# Mutating a nanobody against the molybdopterin synthase catalytic subunit

The target is the bacterial molybdopterin synthase catalytic subunit: MFEIVNQKINTDAVIESVATPEAGAISTFIGVTRNFTGDLDVDYLNYEAYDDMAIKMMQKIGDMALEKYDIRKISIVHRIGKVKIKEASVVIAVSSSHRKPAIEACHYAIDTLKELVPIWKKEFLASGEQKWIANRSEVH

The starting nanobody, numbered sequentially rather than by an antibody scheme: DVQLQESGGGLVQAGGSLRLSCAASGSISSFDVMGWWRQAPGKEREFVARILWNGTTKLADSVKGRFTISIDSAENTLALQMNRLKPEDTAVYYCFAFTDDFYWGQGTQVTVSS

Co-folded model of the target and the binder:
Amino acid sequence: MFEIVNQKINTDAVIESVATPEAGAISTFIGVTRNFTGDLDVDYLNYEAYDDMAIKMMQKIGDMALEKYDIRKISIVHRIGKVKIKEASVVIAVSSSHRKPAIEACHYAIDTLKELVPIWKKEFLASGEQKWIANRSEVH
Amino acid sequence: DVQLQESGGGLVQAGGSLRLSCAASGSISSFDVMGWWRQAPGKEREFVARILWNGTTKLADSVKGRFTISIDSAENTLALQMNRLKPEDTAVYYCFAFTDDFYWGQGTQVTVSS
Repeated sequence: MFEIVNQKINTDAVIESVATPEAGAISTFIGVTRNFTGDLDVDYLNYEAYDDMAIKMMQKIGDMALEKYDIRKISIVHRIGKVKIKEASVVIAVSSSHRKPAIEACHYAIDTLKELVPIWKKEFLASGEQKWIANRSEVH
Repeated sequence: DVQLQESGGGLVQAGGSLRLSCAASGSISSFDVMGWWRQAPGKEREFVARILWNGTTKLADSVKGRFTISIDSAENTLALQMNRLKPEDTAVYYCFAFTDDFYWGQGTQVTVSS
């Protein structure tokens, strides 16, 4: 499962998508919206992406993780649009026979996604100001 | 198939500069993403920098302010300008590109002496 969604991520569905009878471990990463940046209170985030490119890149990140690590399945779902405080912007789930490959592949996937995949965020402050965080090339 | 070839590596003193180039077998404008990874002996590959088709860049924190990534349309090459080099920058540097799949070059050695 490699998706860009414009609504709340169904985290349980992402985890279930990597479950198999042969998997003894599932590792997850959940990127959530916090209520501050520096000294400023954040009200919500807005995410933008080149959806088709982002999906293709996430699929290939998944393929690279499957090649590098002894894992069974990996799923990556990223949300675009308005993301409220405490809501997830990204969910990654990885299943494997043993915990170590699942954890390592999950770490690899989120780092590679943040480095390469062009997804931007804009913070909307509680003061009513708007601020781009980490410019257009920053992910999460 | 896409062929990528790095050049410009070598030995340099700490504080010095090098410019790496990556030539592609086809038009460089056909890639959505291009960039550089590096691998030091005994370590995992490490992200260095990438550039998007629209010119947007991202650099690793360890090289921000010292390295610049760019596309040279006239030469059909991707470039990495490396300034204020440190011994910890010593690695094999790999060019990569993405369109429908990821492609990697053969690598070029960069060695920074103290």

Every structure and every change in binding described here was predicted by computation, and none was measured.

1. F102W underperformed the starting design in silico. In the parent, F102 of the nanobody's CDR3 lay against the target's M57, K60, M64 and L116, a largely greasy patch of helix side chains. With tryptophan there, the nanobody could not be placed reliably, so there were no new contacts to inspect. Tryptophan keeps the aromatic character but adds a second ring, which may have been more than the site could hold. The starting design remained the parent.

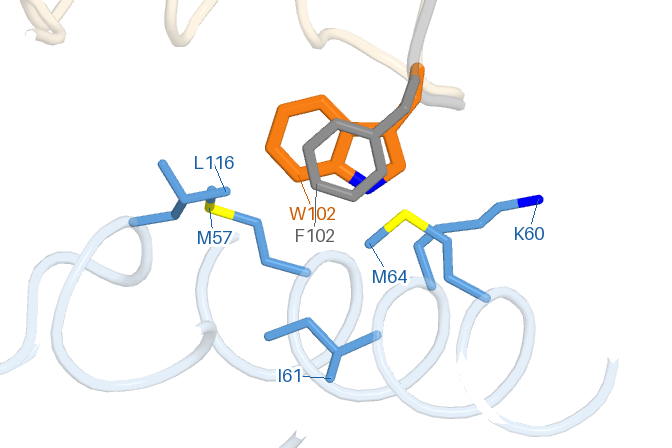
F102W beside target residues M57, K60, I61, M64 and L116, with the old side chain in gray, the new one in orange and the target's residues in blue. The close-ups each come from a single predicted structure, whose polar contacts are dashed; a bond that most other predictions lack is treated as absent in the text.

2. F98D underperformed the parent by a wide margin in silico and was dropped. F98, also in CDR3, had rested on the target's K56, M57 and K60, and the variant gave no trustworthy model of the complex. An aspartate near lysines can look attractive on paper. But a lysine is a hydrocarbon chain for most of its length, and the ring probably covered those chains along with the methionine, which a short, charged side chain could not do.

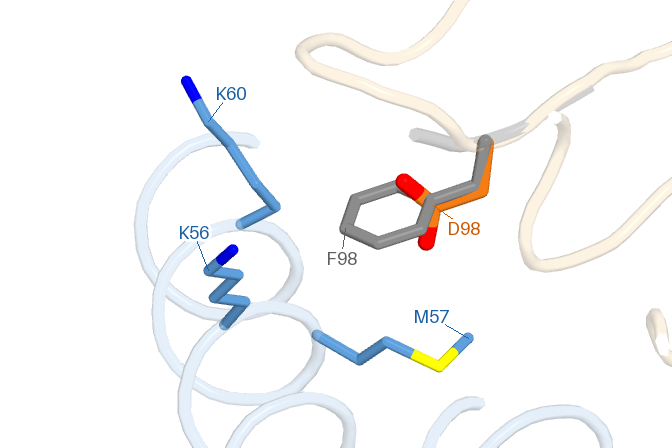
F98D laid onto the parent's pose, with target residues K56, M57 and K60.

3. R50K outperformed the parent in silico and took its place. The CDR2 arginine had only grazed the target's E115, L116 and P118, and the lysine made similarly faint contact with P118 and S137. The larger change was a shift in how the whole nanobody sat. Its D32 formed a salt bridge with target K56, and its framework residue R45 formed another with target E115. Binder V33 moved from target M57 to M53, while binder F47 left E115 and L116. The predicted gain probably came from this new seating more than from anything the lysine touched.

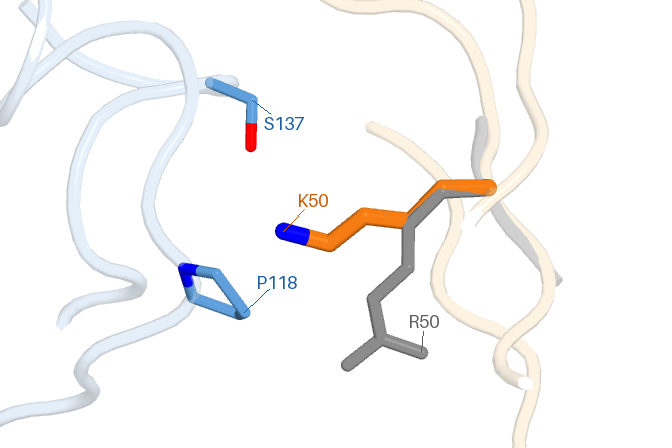
R50K with the parent laid onto the new pose, showing target residues P118 and S137.

4. N54L fell far short of the new parent in silico. N54, in CDR2, had been hydrogen-bonded to Y50, which lies in a loop of the target. With leucine, no dependable binding pose emerged. Leucine is roughly the size of asparagine, but its side chain can neither donate nor accept a hydrogen bond, so the loss of that polar link was a plausible cause. The asparagine stayed.

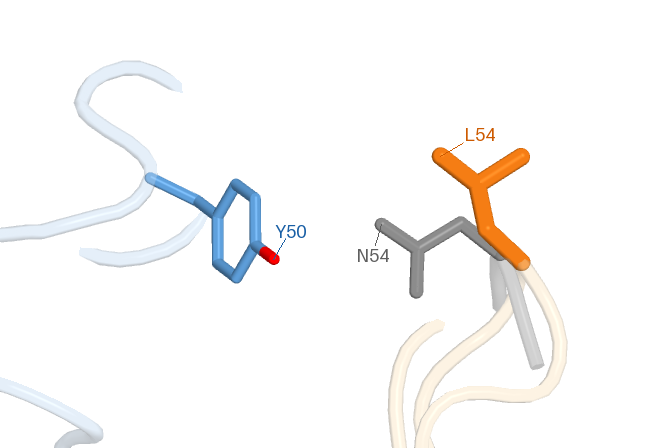
N54L laid onto the parent's pose, with target residue Y50.

5. With K58Q, the variant outperformed its parent in silico. In the starting design, this CDR2 lysine had hydrogen-bonded to the backbone of target K114 and leaned on E115, but in the current parent it had no consistent partner. Glutamine settled against W120, on a strand of the target, and the nanobody's K50 came into firmer contact with target P118. A neutral, somewhat shorter side chain may lie more comfortably on a tryptophan ring here than a lysine with an unpaired charge. The design carrying R50K+K58Q became the parent.

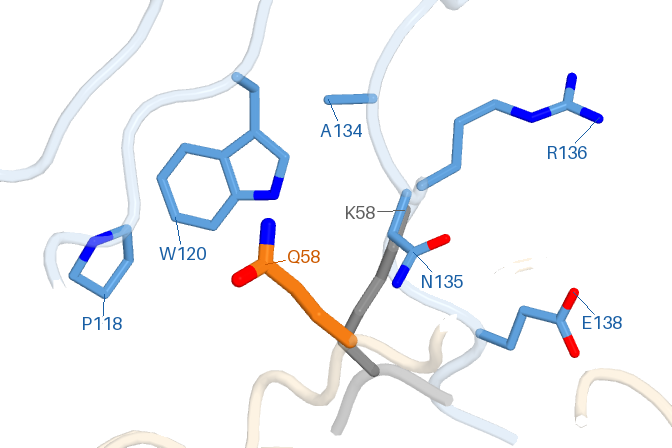
K58Q among target residues P118, W120, A134, N135, R136 and E138.

6. N54D underperformed heavily in silico and was not kept. Aspartate preserved the hydrogen bond to target Y50, and the differences appeared elsewhere. The nanobody's D32 lost its salt bridge to target K56, its V33 came off M53, and its F47 replaced W37 against E115. The added negative charge may have unsettled this particular parent's seating, although the contacts at position 54 itself did not explain so large a drop.

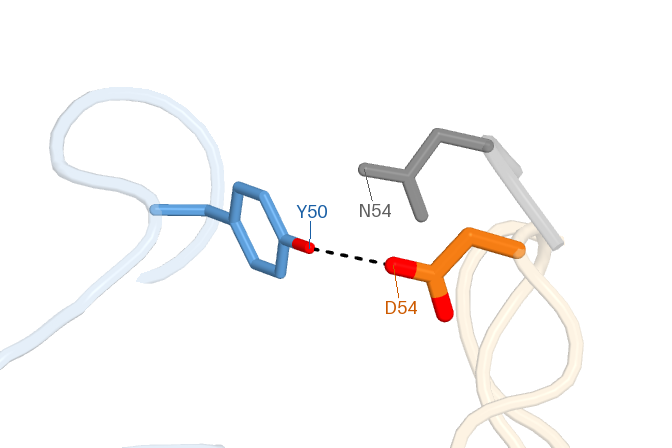
N54D next to target residue Y50.

7. L52F did much worse than the parent in silico, so leucine was retained. This CDR2 side chain had been nestled among the target's Y50, M53 and W120, and the phenylalanine variant had no convincing docked arrangement. Aromatic neighbors might seem to invite another ring. However, phenylalanine is longer and flatter than leucine, and a space that fitted the branched side chain may have had no room for it.

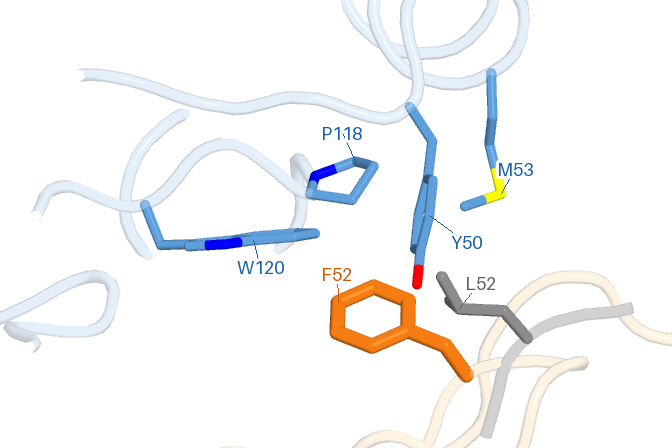
L52F with target residues Y50, M53, P118 and W120.

8. W53H also underperformed sharply in silico. The nanobody's W53, the next residue along CDR2, had lain across the target's Y50 and M53. Once it became histidine, the position of the nanobody was left uncertain. Histidine is still aromatic, but it is smaller and much more polar, and it probably offered too little nonpolar surface to a tyrosine and a methionine. The parent was unchanged.

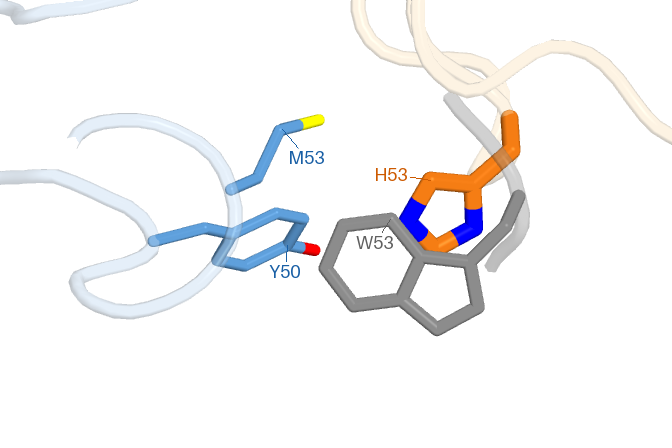
W53H with target residues Y50 and M53.

9. N54I landed far below the parent in silico and was discarded. As with leucine, the side chain could no longer hydrogen-bond to target Y50, and the complex could not be modelled with confidence. Isoleucine also branches close to the backbone, which can be awkward in a tight turn. Since both aliphatic replacements fared so poorly, though, the simpler inference was that the position needed a polar group.

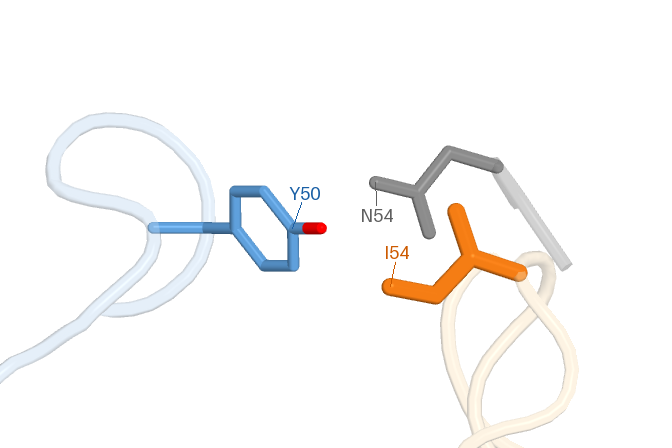
N54I next to target residue Y50.

10. For F102Y, the in silico result was a large underperformance. In this parent, the CDR3 phenylalanine was surrounded by the target's M57, K60, I61, M64 and L116. Tyrosine adds only a hydroxyl, yet the variant had no reliable pose. That hydroxyl may have pointed into the hydrophobic patch, where it would need extra room and would give up water without finding a partner. F102 was kept.

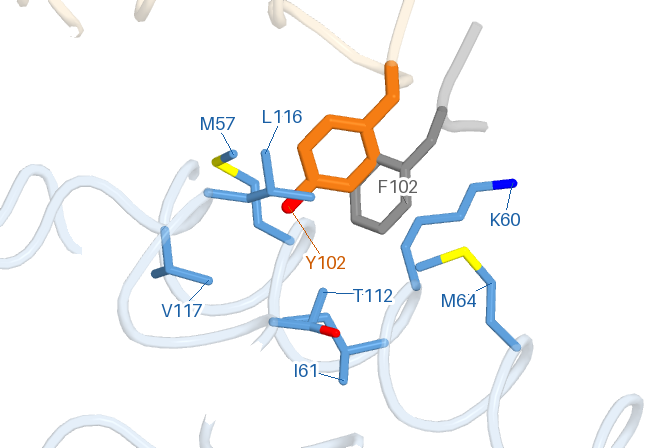
F102Y with target residues M57, K60, I61, M64, T112, L116 and V117.

11. T57L performed about as well as the parent in silico. The nanobody's T57, in CDR2, had only brushed target R136, and leucine found nothing lasting to touch. The contact between binder K50 and target P118 was also lost, without an evident cost. The position seemed to lie at the rim of the interface, where a larger hydrophobic side chain had little to cover. With no gain, the mutation was not carried forward.

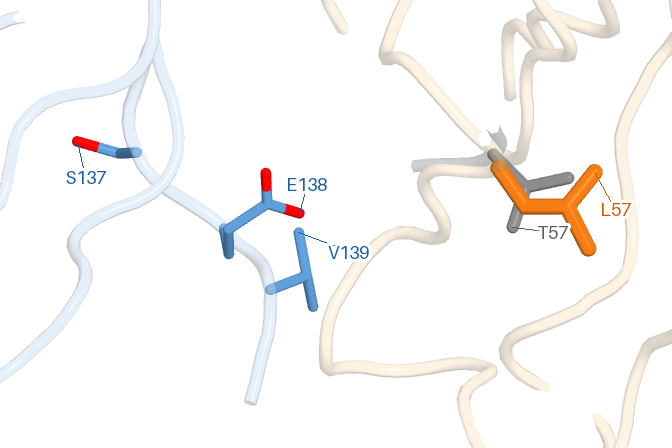
T57L near target residues S137, E138 and V139.

12. K50R outperformed the parent in silico and was carried forward, undoing the mutation from variant 3. Lysine had rested against target P118. Arginine kept that contact and added a hydrogen bond to the backbone of target L116, a job that suits its long reach and broad, donor-rich tip. In the starting design, the same arginine had only skimmed this stretch. The pose had since shifted and Q58 had arrived, so the better residue at position 50 apparently depended on its surroundings.

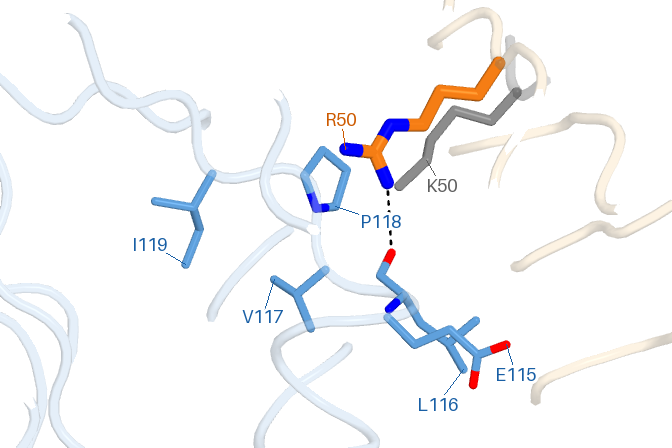
K50R with target residues E115, L116, V117, P118 and I119.

13. F96Y underperformed this updated parent in silico. F96, at the base of CDR3, had pressed against target L116. Tyrosine held that contact and also hydrogen-bonded to the L116 backbone, but the interface rearranged around it. The nanobody's V33 gained contact with target P118, and its R45 and F47 with E115. Meanwhile, its W37 pulled away from E115 and L116, and its D32 from M53. The new hydrogen bond may not have repaid the packing it disturbed, and phenylalanine stayed.

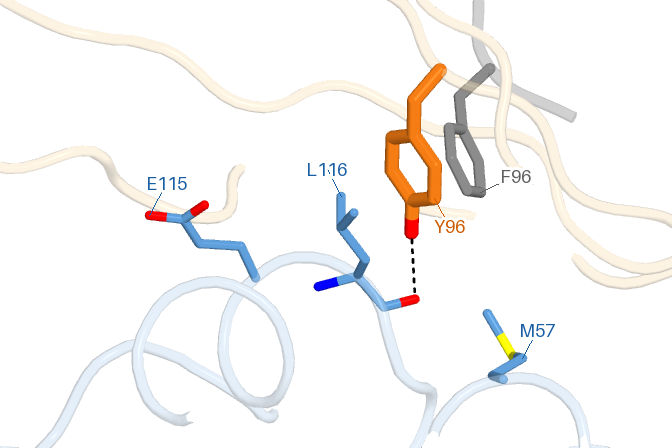
F96Y with target residues M57, E115 and L116.

14. N54L, now made in the parent with R50 and Q58, again underperformed by a large margin in silico. This time a pose was obtained. The hydrogen bond to target Y50 was gone, and leucine made no persistent contact with the target in its place. Binder L52 picked up a contact with target P118, which evidently did not compensate. This supported the idea that position 54 contributed through polar bonding, and the mutation was dropped.

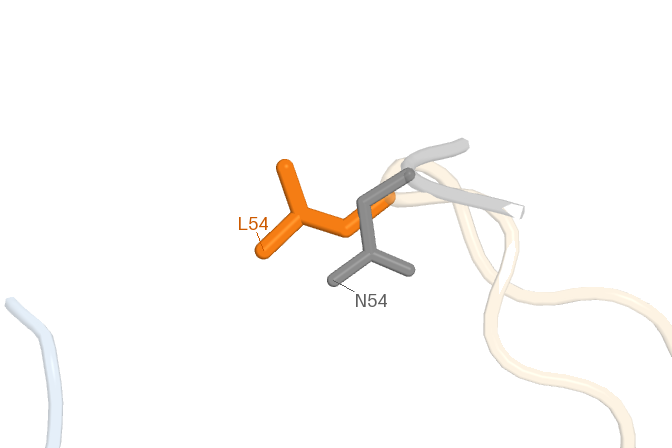
N54L with the parent laid onto the new pose, where no target residue is near enough to be drawn.

15. F102L trailed the parent badly in silico and was set aside. The ring had again been in contact with the target's M57, K60, I61, M64 and L116, and with leucine the binding geometry could not be pinned down. Leucine is hydrophobic but smaller, and probably left part of the site unfilled. Together with the tryptophan and tyrosine results, this suggested a site closely matched to the size and nonpolar character of phenylalanine.

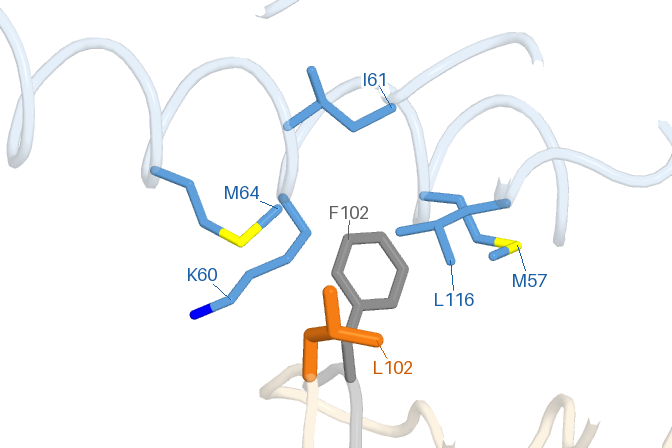
F102L with target residues M57, K60, I61, M64 and L116.

16. V33I neither outperformed nor underperformed the parent in silico. Valine, in CDR1, touched the target's M53 and M57, and isoleucine kept those contacts while also reaching P118. There seemed to be room for the extra carbon, but the additional contact brought no clear predicted benefit. The parent kept its valine.

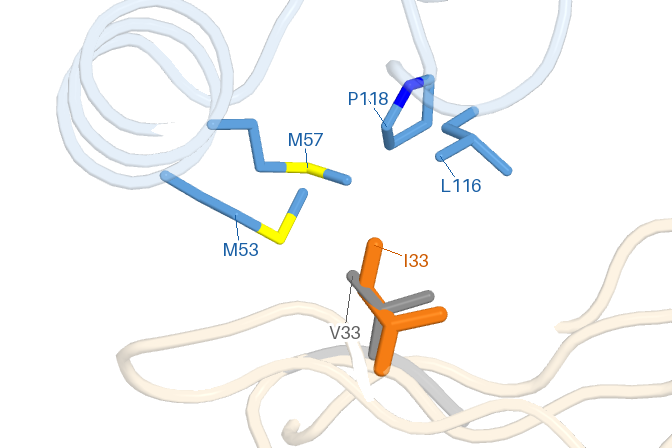
V33I with target residues M53, M57, L116 and P118.

17. N54D, made in the current parent, came out roughly level with it in silico. Aspartate maintained the hydrogen bond to target Y50 and also lay against that residue, and the contacts lost in variant 6 were not lost here. The two parents differed only in having lysine or arginine at binder position 50, so the arginine's hold on the target backbone may have steadied the pose enough to tolerate the charge. Aspartate offered no advantage, and asparagine remained.

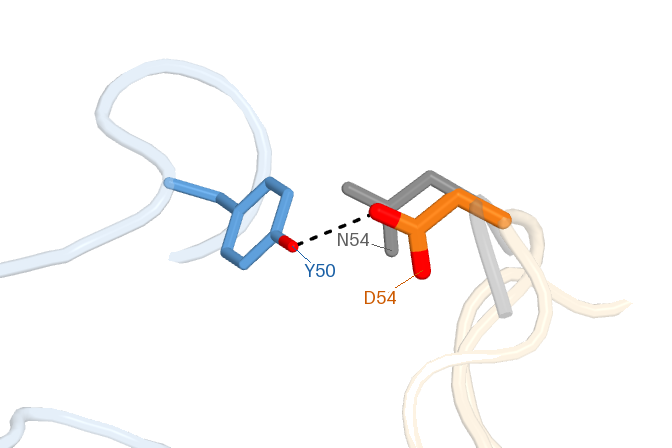
N54D with target residue Y50.

The best design overall was the one from variant 12: DVQLQESGGGLVQAGGSLRLSCAASGSISSFDVMGWWRQAPGKEREFVARILWNGTTQLADSVKGRFTISIDSAENTLALQMNRLKPEDTAVYYCFAFTDDFYWGQGTQVTVSS

It far outperformed the starting design in silico, with an interface modelled at moderate confidence. Because position 50 went to lysine and back, its only net mutation was K58Q. Q58 was not a steady contact in the final model, so its benefit may have come partly from letting the nanobody sit differently.

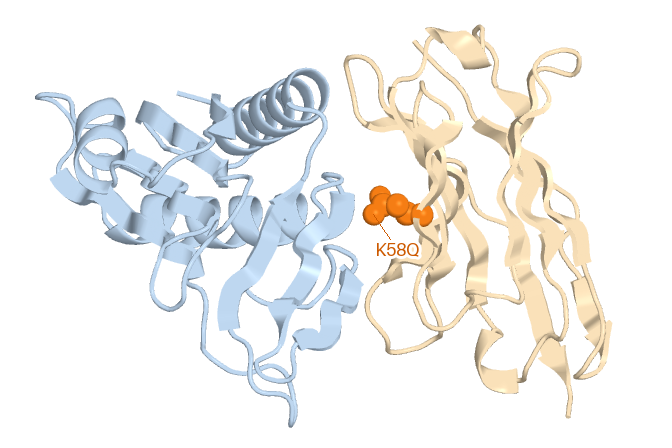
The final complex, with the target in pale blue, the nanobody in pale orange and the side chain that differs from the start as orange spheres.

For this target, the predictions favored a closely fitted hydrophobic core over the helical surface formed by M53, K56, M57, K60, I61, M64 and L116. On the nanobody, that meant phenylalanine at 102, 98 and 96, with valine or isoleucine at 33. Around the target's Y50, M53 and W120, they favored the nanobody's L52 and a small hydrogen-bonding residue at 54, where asparagine was more dependable than aspartate. Tryptophan was preferred to histidine at binder position 53, although it was not among the final model's steady contacts.

Near the target's L116, P118 and W120, the favored pairing was arginine at binder position 50, bonded to the target backbone, with neutral glutamine at 58. The final model also had salt bridges from binder D32, D101 and R45 to target K56, K60 and E115, respectively. Binder T56 hydrogen-bonded to target Y50, and the framework's W37 and W104 lay against target L116. None of these supporting residues was mutated, so their individual worth was untested.

The predictions argued against changing the size of the nanobody's F102, enlarging L52, adding hydroxyls to F96 or F102, putting an acid at 98, or making 54 aliphatic. Extra hydrophobic bulk at 33 or 57 gained nothing. They also favored judging each mutation in the design that would carry it, since the outcomes at positions 50 and 54 changed with the parent.